# Fitting a minibinder to the tyrosines and helix of a DUF4241 protein

The surface this binder covers has several textures: a patch of tyrosines, loops with exposed backbone and aspartates, and a helical stretch carrying both acidic and basic side chains. It belongs to a DUF4241 domain-containing protein from Bacillota, and the sequence here may be just one domain. The 63-residue minibinder meets it with three strands and a loop.

Target: MRKTKIGVMDFHGSVDITDPCYDKDVWCRMNNVKISEGEYACYVWRHTDKGKYEDGTPYSYLLVGAIGIYRNGDIPRQKDMEEIGSIGVDAGLAGFFHNKPDYSDEEWGRFCDRVRNGDAWLIEDGFYSSSGYGDGCYGVYAYKQDGAITALELRFL

Starting binder: MELRYLSVEEQERAIREYLENEKGIVVEEIQVTPVGRRVNFLVFGRYRETNRPMRKVVSVRRA

Computed backbone of the complex, before any changes:
């Protein structure tokens, strides 16, 4: 996969990891995950798949395969990260939120409008993306330094 | 008939009909994205009974 830095965001000791369609009491999300205080580089990992259909027609496409947040831009090797949990996806979206609230219908509608185009967003509420092939269950991976999380990856592939 | 044997246009129609007839969703937009041997159908709509907005991705294999 190829990485693209979308920007930086300060995280203040915790993060919600969720599809934004879920209210806080839904078991398919991870709430208040403790992470190191600081500035995180926010990256999208895109997969380019190339091949041929059975009739020999070539194809090529880009897919969001993962998103990650990395303190001070220090990207660990993917094999050095451990799975710490998983989340569900029902709206084809997932990401890292400062505090993802229960949305009213109007708030959810505005969120959907905000994400109508594109595949990744770094906005005041968090960093989130399309979830690869869409709905499913996806692992969350962490890198720890001195017992504290300094990187998180949400992997769709 | 399984969706994977249908054309992309037939798959879209089947997905729309299913969501509208079986799930009570008023479909407002479907964005179609081929992703290799799959096609992603990004659906925007509302639930008929509550008018609550909904968003969903249906990913379908191509035979």
């Amino acid at each position: 996969m190829r990485k693209t830095k979308i920007g930086v965001m300060d995280f203040h000791g915790s993060v919600d990891i969720t599809d934004p369609c879920y209210d806080k009491d839904v078991w398919c999300r991870m709430n208040n995950v403790k992470i190191s205080e600081g500035e995180y580089a926010c990256y999208v990992w895109r997969h380019t798949d190339k091949g041929k259909y059975e009739d020999g027609t070539p194809y090529s496409y880009l897919l969001v395969g993962a998103i990650g947040i990395y303190r001070n831009g220090d990207i660990p090797r993917q094999k050095d990260m451990e799975e710490i949990g998983s989340i569900g996806v029902d709206a084809g979206l997932a990401g890292f939120f400062h505090n993802k609230p229960d949305y009213s219908d109007e708030e959810w509608g505005r969120f959907c409008d905000r994400v109508r185009n594109g595949d990744a967003w770094l906005i005041e509420d968090g960093f989130y993306s399309s979830s690869g092939y869409g709905d499913g269950c996806y692992g969350v991976y962490a890198y720890k330094q001195d017992g504290a999380i300094t990187a998180l990856e949400l992997r769709f592939l | 008939m399984e969706l994977r044997y249908l054309s992309v246009e037939e798959q879209e129609r089947a997905i729309r009909e299913y969501l509208e007839n079986e799930k009570g969703i008023v479909v407002e937009e479907i964005q179609v994205t081929p992703v290799g041997r799959r096609v992603n159908f990004l659906v925007f709509g509302r639930y008929r009974e509550t008018n609550r907005p909904m968003r969903k991705v249906v990913s379908v294999r191509r035979a």

Structures and outcomes alike are computed, not measured, with each edit's effect inferred from the modelled interface. Every mutant is built on the current lead, the best design so far, and compared with it.

## Around the target's tyrosines

Q: What is the expected effect of V35I with N40R on the starting binder?

A: Binding is likely comparable, so neither edit is kept. On the binder's first strand, V35 rests against target Y61 and Y133, while I35 retains only Y133. On the second, N40 touches Y133 and hydrogen-bonds to the target's G132 backbone, but R40 finds no lasting partner. Binder Q31 also loses its bond to target R116. New hydrogen bonds from binder K56 and V57 to target D90 and D135 may offset these losses.

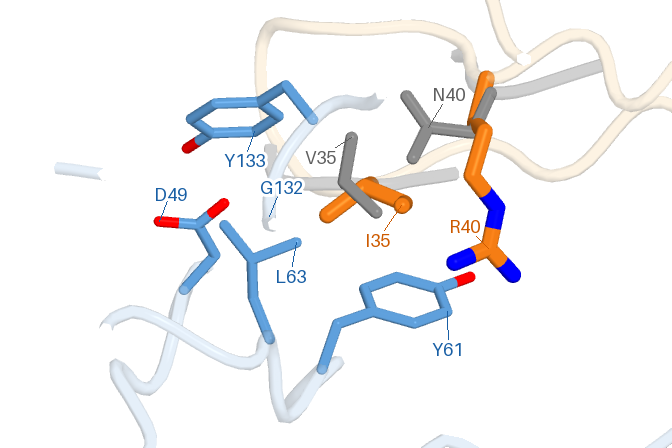
V35I and N40R near target Y61, G132 and Y133, with old side chains in gray, new ones in orange and target residues in blue. The close-ups each come from a single predicted structure, whose polar contacts are dashed; the text follows the consensus of the predictions, so the two can differ.

Q: Are P34E and V35S together likely to reinforce the interaction?

A: No, they likely undermine it severely. Binder P34 only grazes target Y61, while V35 gives the tyrosines a nonpolar surface to lean on. The mutant has no reliable placement on the target. Losing proline's rigidity or valine's hydrophobic bulk could each be responsible.

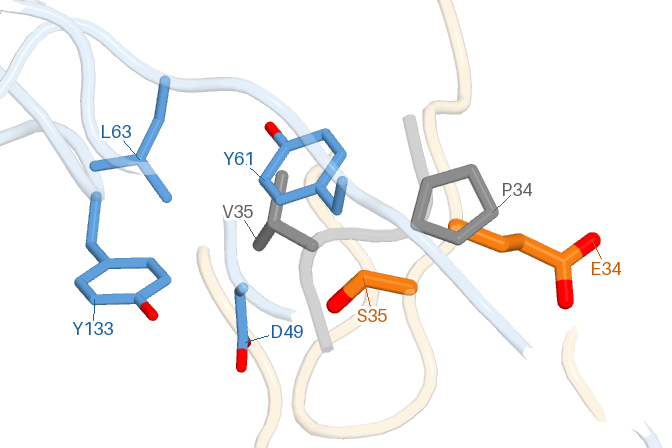
P34E and V35S beside target Y61 and Y133.

Q: Does S59N improve, impair or maintain predicted binding?

A: It likely impairs it. Binder S59, on the third strand, lies against target Y133, and the larger asparagine does too. Elsewhere, packing on target Y61 passes from binder V35 to P34. That hints at a shifted fit, without clearly explaining the drop.

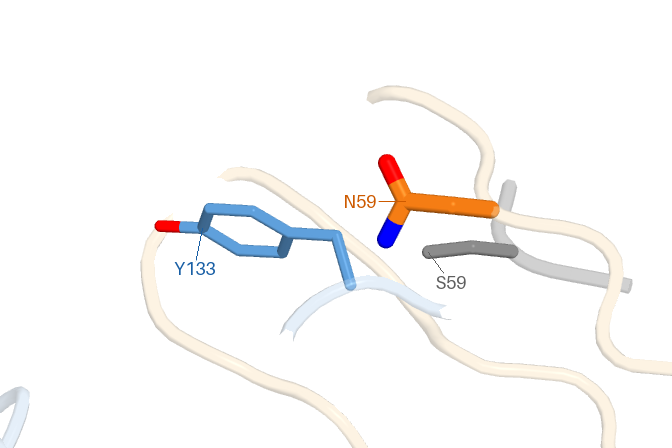
S59N next to target Y133.

Q: How is the pairing of P34K and V35I expected to fare?

A: Binding is likely far weaker. The binder's P34 and V35 sit by target Y61, but the mutant cannot be positioned with confidence. Since I35 was tolerated alongside R40, suspicion falls on the flexible, charged lysine replacing proline, though this pair does not isolate it.

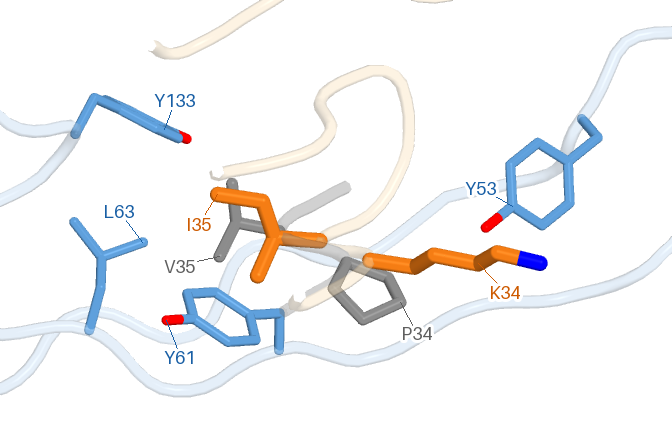
P34K and V35I among target Y53, Y61 and Y133.

## The helix contact and the binder's strand-to-loop turn

Q: Is R52M likely to strengthen the hold on the target?

A: No, it likely weakens it greatly. Binder R52, on the third strand, lies along the target helix at D105 and forms a salt bridge with it. Methionine offers a long chain but no charge, and no dependable pose emerges. The ion pair appears to be an anchor.

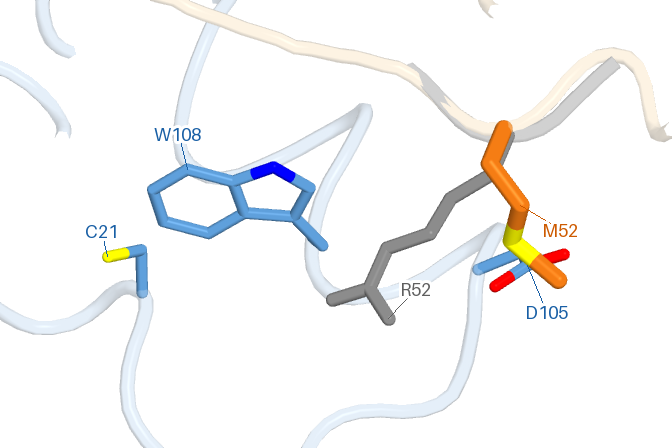
R52M near target D105 and W108, with the mutant laid onto the earlier design's pose.

Q: Would G36I raise, lower or preserve predicted affinity?

A: It likely lowers it. In the loop after the binder's first strand, G36 makes a backbone hydrogen bond to target Y53. I36 instead packs against target H47 and D49, with backbone bonds to D49 and Y133, while binder P34 moves onto Y53. Glycine allows backbone angles that isoleucine resists, so these contacts may come at the price of a less favorable arrangement.

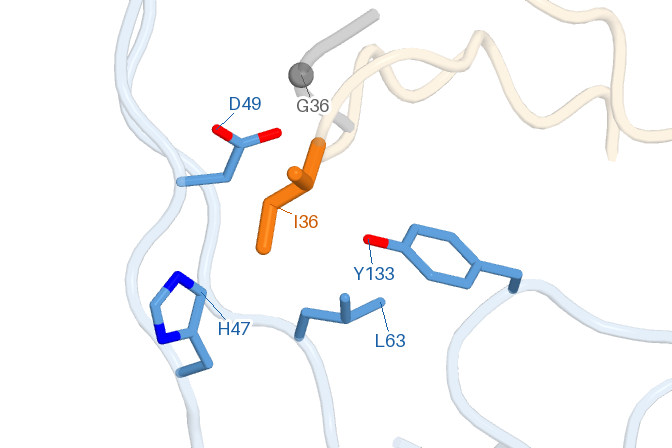
G36I near target H47, D49 and Y133, with the old binder laid onto the new pose.

Q: What outcome is expected from N40E with R52T?

A: Binding is likely much impaired, and the model finds no convincing placement. The edits replace binder N40, which bonds to the target's G132 backbone, and R52, the partner of target D105. Losing that positive charge fits the R52M result, although the new glutamate may also contribute.

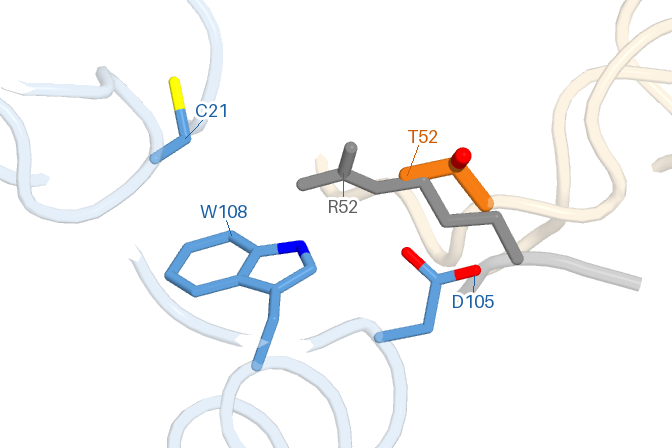
R52T near target D105 and W108.

Q: Are P53I and R55L likely to reinforce the interface?

A: No, they likely undermine it badly. Binder P53 nestles against D105 and G109 of the target helix, and its backbone hydrogen-bonds to W108. Binder R55 reaches across target A91, L93 and C112 and bonds to the A91 backbone. The mutant has no trustworthy pose, and the proline's shape and the arginine's polar tip are both plausible losses.

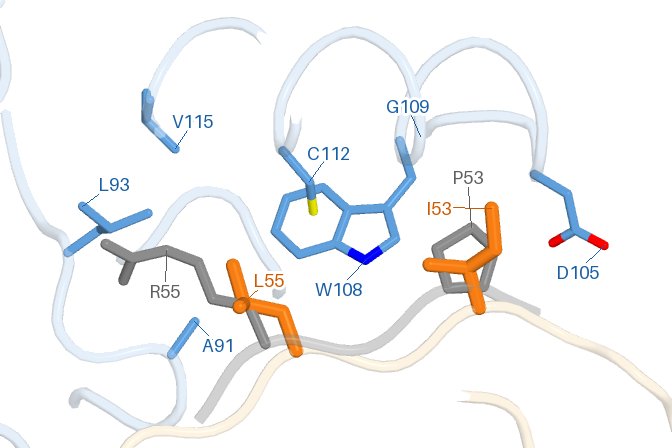
P53I and R55L facing target A91, L93, W108, G109 and C112.

Q: Does P34Q help, hurt or maintain modelled binding?

A: It likely hurts. Binder P34 only brushes target Y61, yet with glutamine there the pose becomes uncertain. Every replacement so far has come with a decline, suggesting that proline matters for shaping the backbone ahead of the loop.

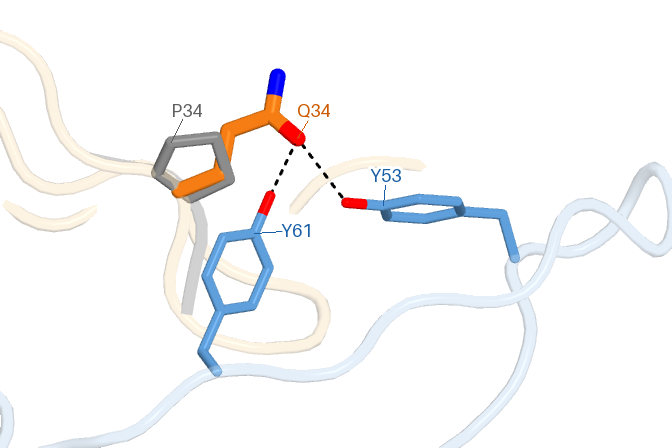
P34Q beside target Y53 and Y61.

## Along the binder's third strand

Q: How is V58L expected to compare with the current lead?

A: Binding is likely improved, and this mutant becomes the current lead. Neither valine nor leucine at binder position 58 holds a contact with the target. Next door, however, binder V57 gains backbone hydrogen bonds with target D135, and K56 bonds to the D90 backbone. Leucine may seat the strand better from within, though the same bonds appeared with V35I and N40R without a net gain.

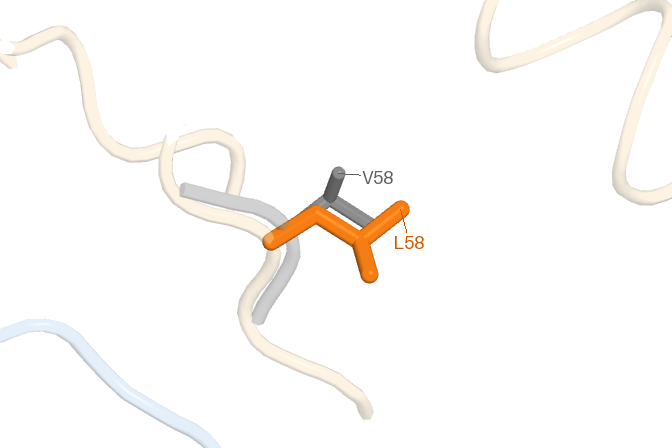
V58L, with no target residue close enough to be drawn.

Q: With L58 in place, is S59N likely to reinforce binding?

A: No, it likely undermines it sharply. Binder N59 keeps serine's packing on target Y133 and adds a hydrogen bond to its backbone. But binder N40 loses its bond to target G132, and binder F44 comes away from target C112. In this setting, accommodating asparagine may disturb the neighboring strand.

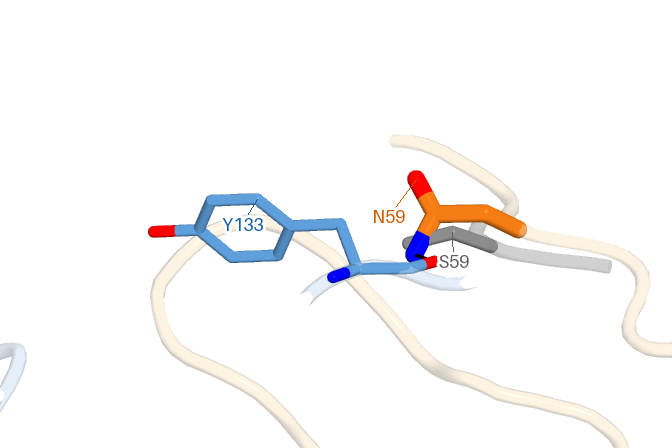
S59N against target Y133.

Q: Does R55M improve, impair or maintain predicted binding?

A: It likely impairs it heavily. Methionine preserves binder R55's packing on target A91, L93 and C112 and extends it to W108 and V115. It cannot, however, donate arginine's hydrogen bond to the A91 backbone. Together with the R55L pair, this suggests that hydrophobic contact is no substitute for the charged tip.

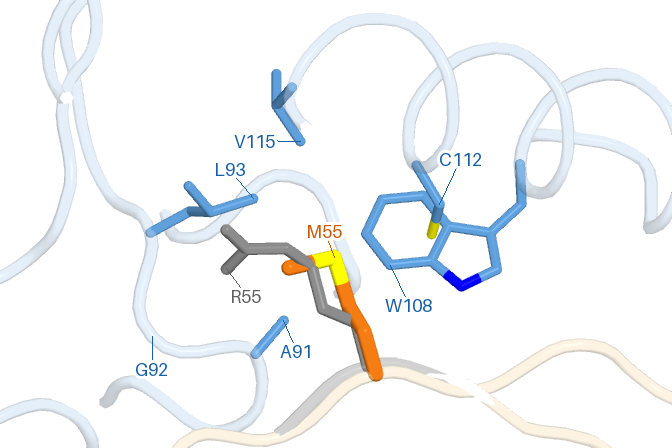
R55M among target A91, L93, W108, C112 and V115.

Q: What is the expected outcome of P53W?

A: Binding is likely far weaker, with no reliable bound arrangement. Binder P53 fits close to target G109, where the lack of a side chain lets a compact ring approach the helix. Tryptophan, like isoleucine earlier, may be too bulky there and could disrupt the backbone bond to target W108.

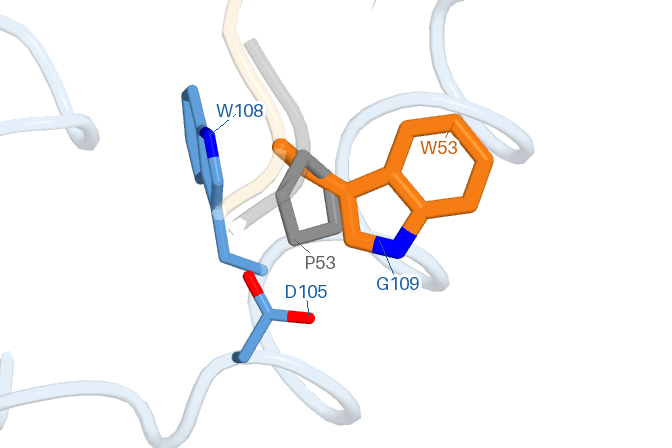
P53W facing target D105, W108 and G109.

## The tyrosine patch and the ends of the helix

Q: Are N40M and T50Y together likely to reinforce the interaction?

A: Yes, they likely do, and both join the current lead. Binder M40 gives up asparagine's bond to target G132 but still packs on Y133, a natural partner for a flexible nonpolar chain. In a binder loop, Y50 skims target D105, where T50 had no stable contact.

The surroundings adjust too. Binder R52 and S59 gain hydrogen bonds to the backbones of target Y103 and Y133, respectively, and binder V35 trades Y133 for target D49. Binder Q31 and R37 let go of target R116 and Y59. This mutant alone cannot apportion the credit.

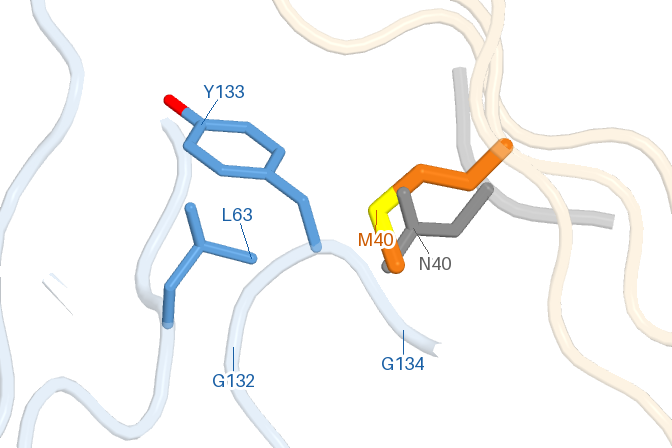
N40M beside target L63, G132, Y133 and G134.

Q: On this background, does V35I raise, lower or preserve predicted affinity?

A: It likely raises it, and the edit is carried forward. Binder V35 touches target D49 and Y61, and isoleucine's extra carbon extends that reach to target Y59. Binder P53 and R55 also gain packing on target W108 and A91. The earlier I35 mutants carried R40 or K34, so those partners or the older background may have hidden the benefit.

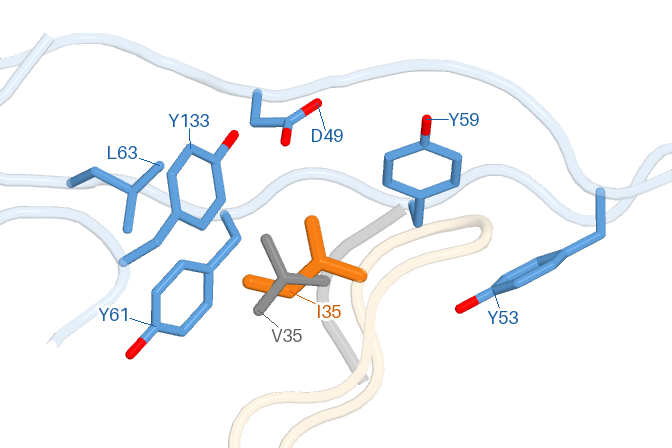
V35I among target D49, Y59, Y61 and Y133.

Q: What is expected when Y50T restores the original threonine?

A: Binding is likely comparable, and the current lead keeps Y50. Either residue in this binder loop makes only glancing contact with target D105. The ring seems dispensable, pointing to N40M as the probable source of the earlier pair's gain.

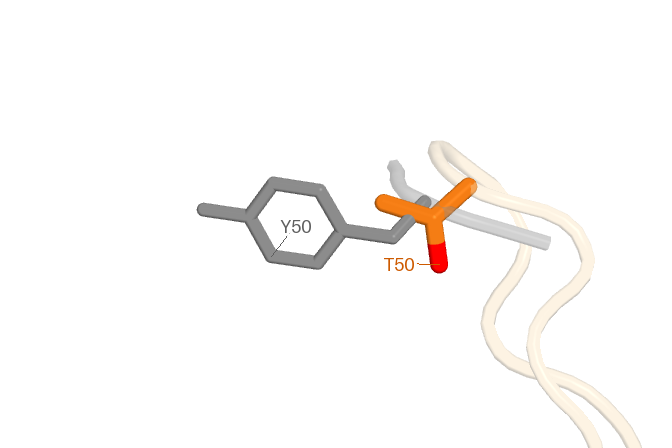
Y50T, with no target residue near enough to be drawn.

Q: Is S59N likely to reinforce binding alongside M40 and I35?

A: No, it likely leaves it as is, so serine stays. Binder S59 now hydrogen-bonds to the target's Y133 backbone, and N59 exchanges that bond for packing on the same residue. The earlier penalty is gone, perhaps because binder position 40 no longer relies on a precisely aimed hydrogen bond.

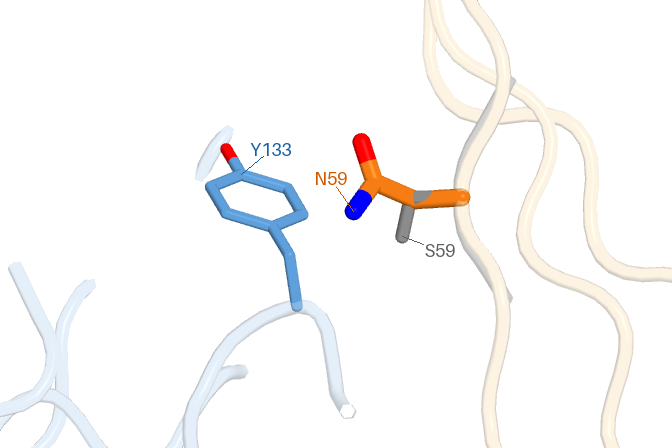
S59N alongside target Y133.

Q: Do F44E and S59N together improve, impair or maintain modelled binding?

A: They likely maintain it, and neither is adopted. On the binder's second strand, F44 lies against target R116. E44 forms a salt bridge with that arginine, but binder E29 loses its own, so the ion pair effectively moves. Binder N59 again swaps a hydrogen bond for packing on target Y133, while binder R55 loses packing on target A91 and K56 its bond to the D90 backbone.

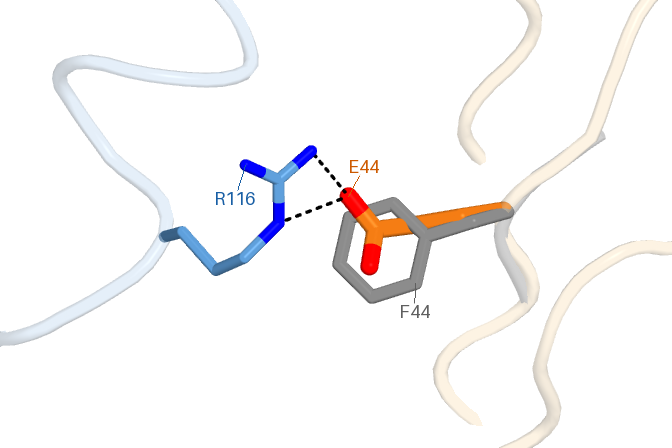
F44E next to target R116.

## The whole interface

The best design carries V35I, N40M, T50Y and V58L. It is predicted to bind far better than the start, with a confidently modelled interface.

Final binder: MELRYLSVEEQERAIREYLENEKGIVVEEIQVTPIGRRVMFLVFGRYREYNRPMRKVLSVRRA

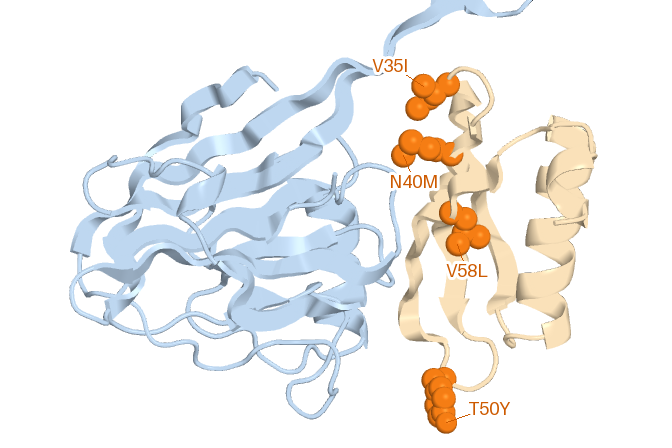
The final complex, with the target in pale blue, the binder in pale orange and side chains that differ from the start as orange spheres.

The predictions favor a binder anchored by its third strand. That means arginine at 52 for target D105, compact proline at 53 against the helix, and arginine at 55 to reach the target's A91 backbone. Binder K56 pairs with target D90 and D135, and V57 bonds to D135 through its backbone, though neither was varied. Leucine at 58 appears to help indirectly.

At the tyrosine patch, they favor nonpolar side chains: isoleucine at binder position 35 for target Y59 and Y61, and probably methionine at 40 for Y133. Binder P34 and G36 are best retained, apparently for backbone shape. Serine is the safer choice at 59, since asparagine is at best neutral. Position 50 accepts threonine or tyrosine, and target R116 seems to tolerate either an aromatic or an acidic partner at binder position 44.

What the predictions disfavor is removing the charge at binder 52 or 55, replacing either interface proline, or adding bulk at 36, even when a substitution creates fresh contacts.